Side-chain substitutions in a nanobody designed against TusB

The target was the sulfurtransferase complex subunit TusB from Oceanospirillaceae: MIVHTLFSDSPDTLSQVVAALLPGDVVLLAGDGCYQNARAKQVTPDADLFMLIEDARVRGVNDATARLISDTEWVTLTAESQQVMSWF

The starting binder was a nanobody of 123 residues, numbered here sequentially along the chain: QVQLQESGGGLVQAGGSLRLSCTASGRINHRYSIGWFRQAPGKEREFVATVELGIARTDYADSVKGRFTISRDNAKNTVYLQMNSLKPEDTAVYYCAAARWEGGRDEDDYDYWGQGTQVTVSS

Modelled complex:
């Protein structure tokens, strides 16, 4: 599986992630990507959707649509992946 | 379709250790949680431990925390329950179970179940 890490709050960048998404892939919201939490859930309803807990906290993102993960859990997720793709 | 098989149960004296194995048919991937539950005679099945495979998030029942450890092998086909400092009250049939999403302490979250393995702790 591929981990698609979304760093941008741009809807266009999210659309690019959706177009690249394959079955079993993961979407991870990091940095400003946390602001797309609700939108990402709507456009990827069947994907595993995660969000970095510290990035969400510092941005005041409190709606729990995406599953919150720690930095340690992020390391494990990366180790389980074949590839990481970062989207800005 | 996931089929689960427990092994490693047996008779052990109090204070001893056992290691249970849960082997899945085919590969269990990052989207699964594997849980251990147990049922003593005349009691309801209770939660023991769980691991979410993709992020290694674990949880333990208070009665076993610090004594039991859930882990997985490098091939990721087998999940283990290491049981240390066993007590007579740990005597039960131990079941492994799988959930395709986040599994918790509620047995209703788990869609696939093994047949169980007996653990007996003598005083």

The site on TusB combined strand residues V26, F50, R67, L68 and I69, helix residues E73, T76, L77 and E80, and loop residues M1, G24 and D48. All structures and effects on binding described here came from computation, not experiment. Each candidate was compared with the baseline, the best design up to that point.

The first candidate combined R31Y in CDR1 with E102D in CDR3, which was predicted to compromise affinity severely. Binder R31 had formed a salt bridge with target D48 and a hydrogen bond to the backbone of target D46, while binder E102 had lain against target R67 and paired with its charge. No reliable pose emerged, but tyrosine lacks the positive charge, and the shorter aspartate may have fallen short of its partner.

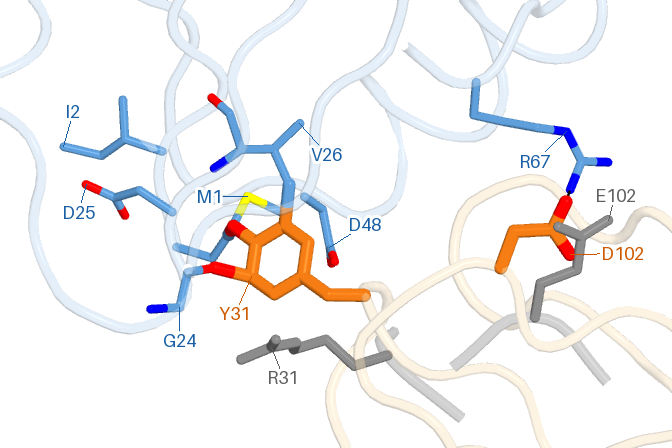
R31Y and E102D near target D48 and R67, with old side chains in gray, new ones in orange and target residues in blue. Dashes in these pictures mark polar contacts in a single prediction; only those that persist from model to model count as bonds in the text.

With H30N in CDR1 and G54D in CDR2, the binder was expected to perform far worse than the baseline. Binder H30 had rested on target M1 and hydrogen-bonded to D48 and the G24 backbone, whereas binder G54 only grazed the target helix. The new pose was uncertain, though aspartate would plausibly be unwelcome near the target's nonpolar L77 and acidic E80.

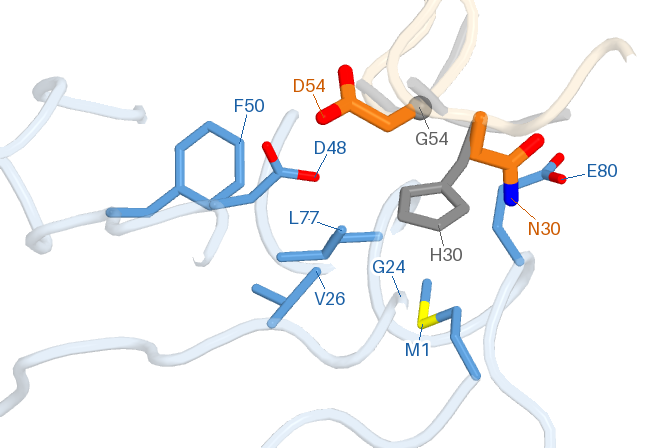
H30N and G54D laid onto the earlier pose, near target M1, D48, L77 and E80.

In the models, H30N paired with E52L in CDR2 bound much less favorably. Besides replacing the histidine, this removed the carboxylate through which binder E52 paired with target R67. Leucine cannot form that salt bridge, although without a dependable pose neither substitution could be singled out.

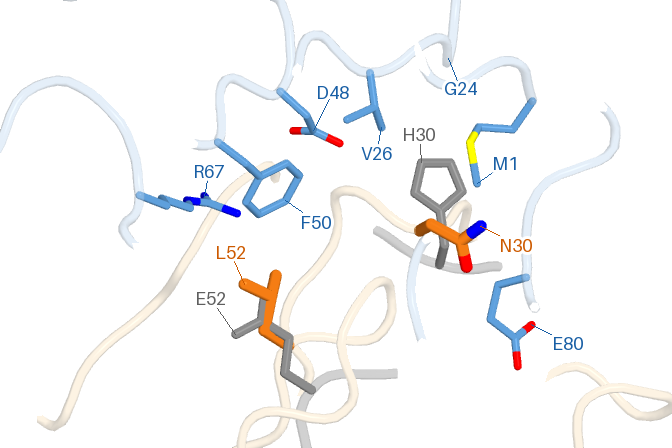
H30N and E52L near target M1, G24, D48 and R67.

With H30Y, G54K and R57Y, the binder was predicted to hold the target far less avidly. Binder R57, in CDR2, had formed a salt bridge with target E73 and a hydrogen bond to the L68 backbone, despite lying near the like charge of target R67. Tyrosine would relieve that repulsion but forfeit the bridge. The variant could not be placed with confidence.

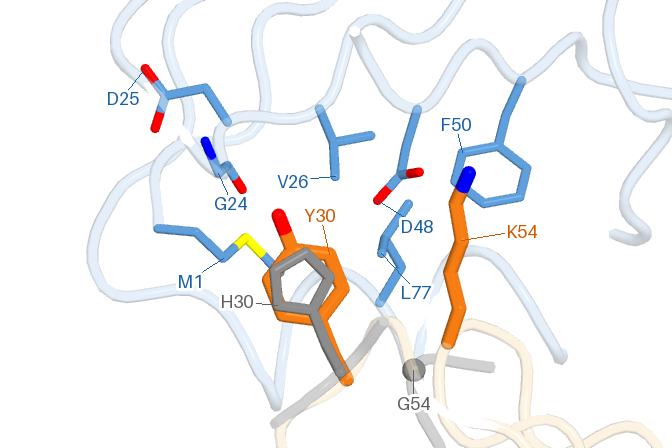
H30Y and G54K laid onto the earlier pose, near target M1, D48, F50 and L77.

The combination of G54M, I55V and E102R lowered predicted affinity. Binder I55, in CDR2, had leaned on target E73 and L77, and valine offered less surface to do so. Arginine at binder position 102 would face target R67 with a like charge. Both were plausible costs, but the pose remained unresolved, and the starting design was still the baseline.

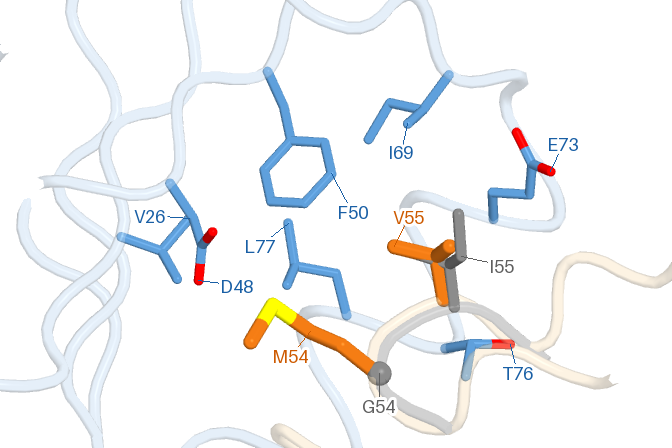
I55V and G54M near target F50, E73, T76 and L77.

The R31K and G54L form was computed to outperform the baseline. Binder K31 kept the salt bridge to target D48 and lay against that residue, though without the arginine's bond to the D46 backbone. Where glycine had scarcely reached the target, binder L54 settled on F50 and L77, suggesting a gain from burying nonpolar surface. Binder H30 lost its hold on target M1 and G24, and framework N74 came to rest on target E80. Both substitutions were carried forward.

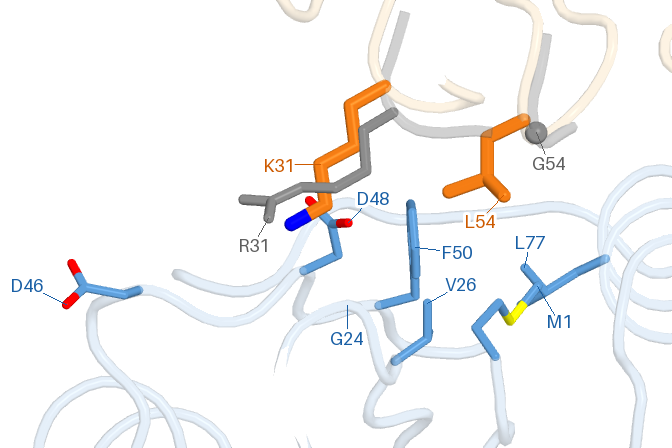
G54L and R31K near target D46, D48, F50 and L77.

The modelled K31N, I55Y and R57M variant bound far less favorably than this new baseline. It neutralized the binder's partners for both D48 and E73 of the target. It also put a bulky ring where binder I55 now fitted against target F50 and E73. Lost charge pairing or crowding could have been responsible, as no trustworthy pose was found.

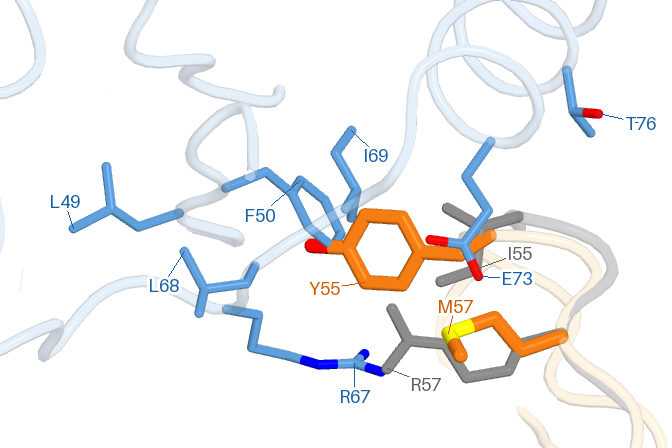
I55Y and R57M laid onto the earlier pose, near target F50, R67, L68 and E73.

With H30Q, L54M and I55R, the binder was expected to bind much more weakly. Binder H30 by now only brushed target E80, so it had little to lose. Binder L54 and I55, however, both covered target F50, and a flexible methionine beside a charged arginine may have suited that ring poorly. The new contacts could not be established.

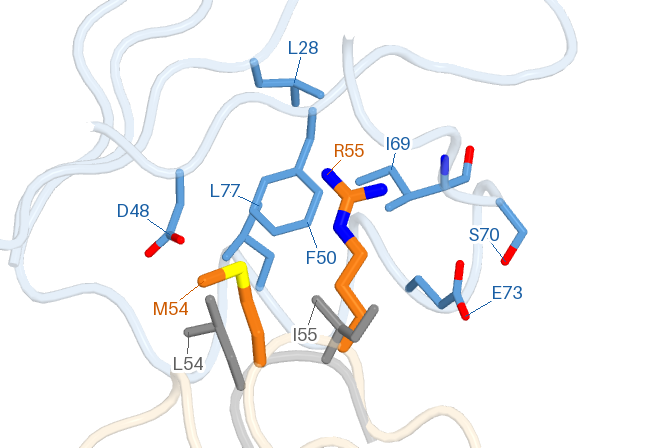
I55R and L54M laid onto the earlier pose, near target F50, I69, E73 and L77.

Together, H30Y, E52F and I55L sharply reduced predicted affinity and left the pose uncertain. Leucine preserved the nonpolar character of binder position 55 while altering its branching. Phenylalanine at position 52 abolished the salt bridge to target R67, the more obvious chemical loss.

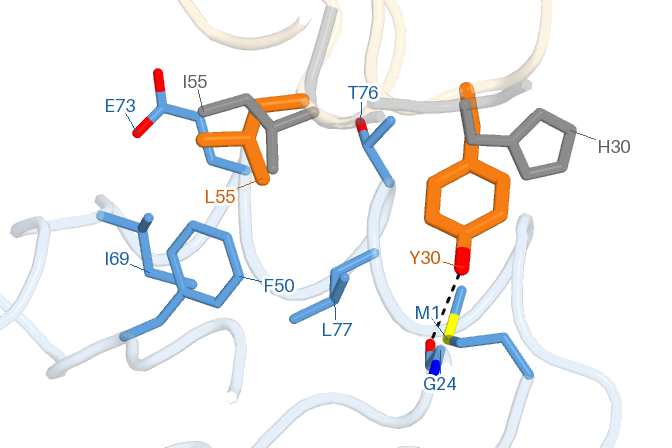
I55L and H30Y near target M1, F50, E73 and L77.

Against the target, the K31T, L54I and E102D form was predicted to perform far below the baseline. Threonine could not replace the binder lysine's charge at target D48. The other substitutions changed the shape presented to target F50 and L77 and shortened the reach toward R67. No convincing pose was available to distinguish these effects.

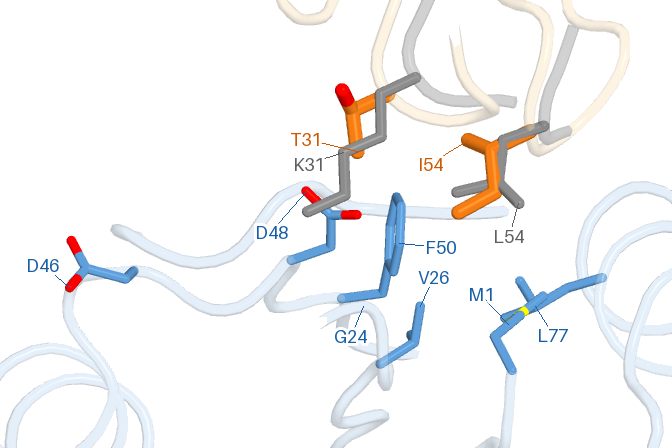
L54I and K31T near target D48, F50 and L77.

In the computed complex, the K31E, L54K and E102D variant bound less favorably than the baseline. Binder E31 made no lasting contact, as might be expected of an acid near target D48. Binder K54 took over that salt bridge while lying along target M1, V26, F50 and L77. Binder D102 hardly reached target R67, supporting the idea that glutamate's length mattered. Binder H30 and A56 gained contact with target M1 and T76, respectively, and binder N74 left target E80. The baseline was retained.

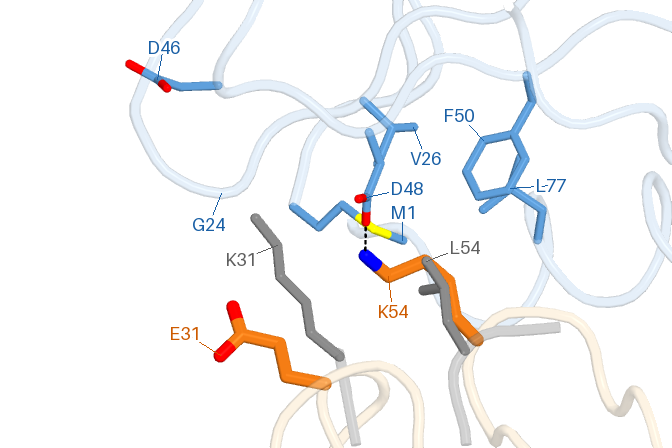
L54K and K31E near target M1, V26, D48, F50 and L77.

With A56G, R57K and E102Y, the binder was likely, by prediction, to bind far less avidly. Binder A56, in CDR2, had only skimmed target T76. Lysine kept the charge at position 57 but lacked the arginine's spread of hydrogen-bond donors, which may have helped engage target E73 and L68 together. Tyrosine removed a charge partner of target R67. The resulting pose was unreliable.

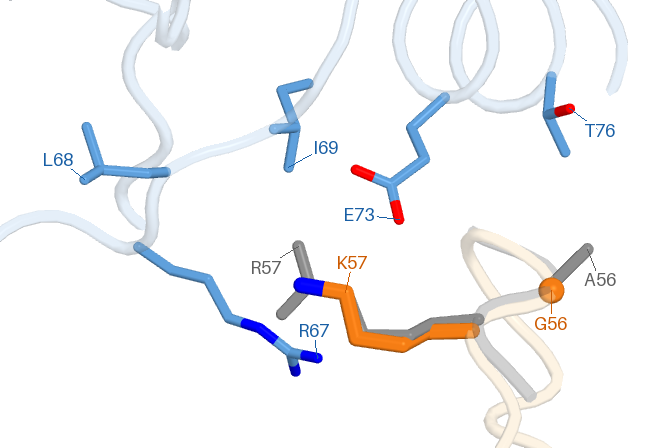
R57K and A56G near target R67, L68, E73 and T76.

The K31R, E52M and E102D substitutions greatly compromised predicted affinity. Arginine at binder position 31 had paired with target D48 in the starting design, so suspicion fell more on the others, which removed one acid facing target R67 and shortened its companion. No settled pose was obtained to confirm this.

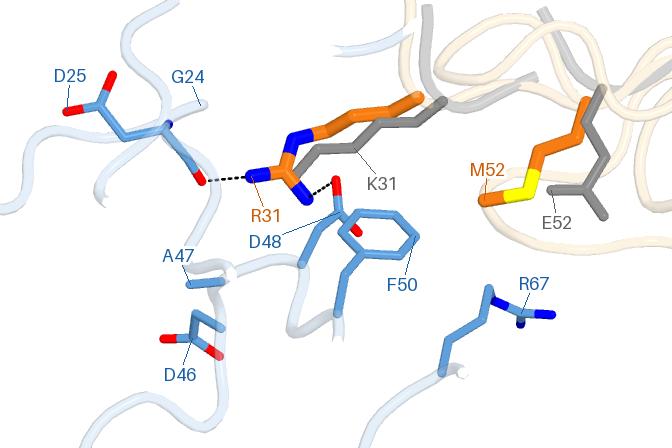
K31R and E52M near target D46, D48 and R67.

The form carrying H30N with R105Y and Y110F in CDR3 was predicted to perform better than the baseline. Where the histidine had been peripheral, binder N30 lay against target E80 and hydrogen-bonded to both its side chain and backbone, a role suited to an amide. Binder N74 gave up that residue, and binder A56 closed onto target T76. Neither CDR3 position held a steady contact before or after. H30N had earlier accompanied large predicted losses, but with different partners and while the histidine still engaged target M1 and G24. All three substitutions were kept.

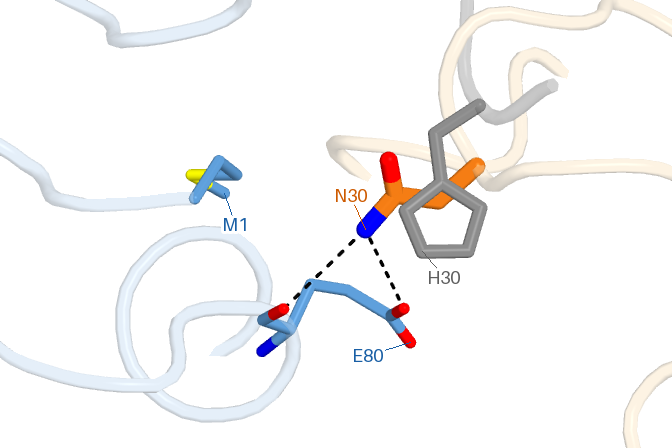
H30N near target M1 and E80.

In the models, the variant with S33T in CDR1, A56G, and R100D in CDR3 bound more favorably than that baseline. Binder positions 33 and 100 had no persistent target contact in either form, and G56 surrendered most of the alanine's contact with target T76. Binder R57 did gain packing against target E73, but the contacts did not clearly explain the improvement. This candidate became the baseline.

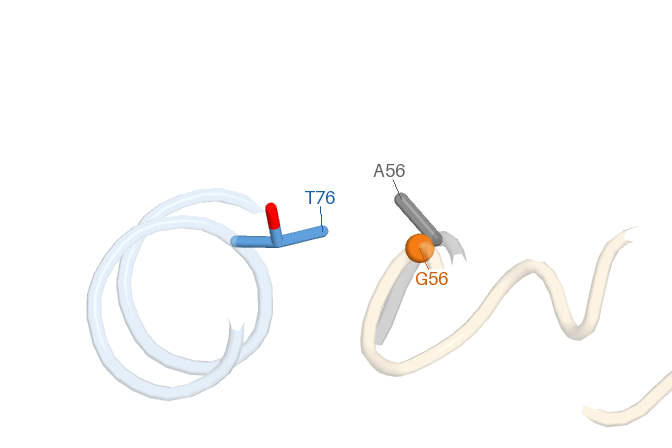
A56G near target T76.

With E52G, L54M and R57K, the binder was expected to bind much less avidly. Glycine deleted a salt bridge to target R67, methionine replaced the leucine seated on target F50 and L77, and lysine altered the group engaging target E73 and L68. With no credible pose, the loss could not be apportioned, and the baseline stood.

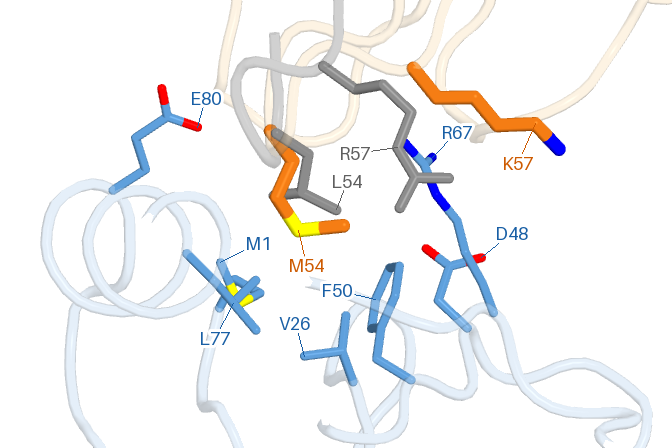
L54M and R57K near target F50, R67 and L77.

The best design overall carried H30N, R31K, S33T, G54L, A56G, R100D, R105Y and Y110F. It was predicted to bind far better than the starting design, with moderate confidence in the modelled interface.

Its sequence was: QVQLQESGGGLVQAGGSLRLSCTASGRINNKYTIGWFRQAPGKEREFVATVELLIGRTDYADSVKGRFTISRDNAKNTVYLQMNSLKPEDTAVYYCAAADWEGGYDEDDFDYWGQGTQVTVSS

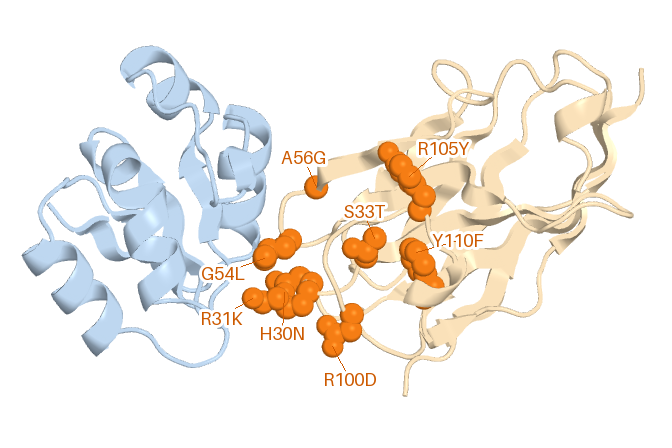
The whole final complex, with the target in pale blue, the binder in pale orange and side chains differing from the start as orange spheres.

Overall, the predictions favored a nonpolar center surrounded by complementary charges. At the center, binder L54 and I55 covered target F50, with the leucine extending to L77 and the isoleucine to E73. Target D48 was best served by a basic residue at binder position 31, where lysine also bonded to the target's G24 backbone. Target R67 favored glutamates at binder positions 52 and 102, and target E73 and L68 favored arginine at 57. Target E80 accepted an amide at binder position 30, alongside salt bridges from framework R72 and K76.

The predictions argued against removing or reversing these charges, shortening binder E102, exchanging R57 for lysine, or placing charged or aromatic side chains at positions 54 and 55. Even similar nonpolar replacements at those two positions appeared only in candidates with weaker predicted binding. Because every candidate changed several residues, these preferences remained inferences from combinations.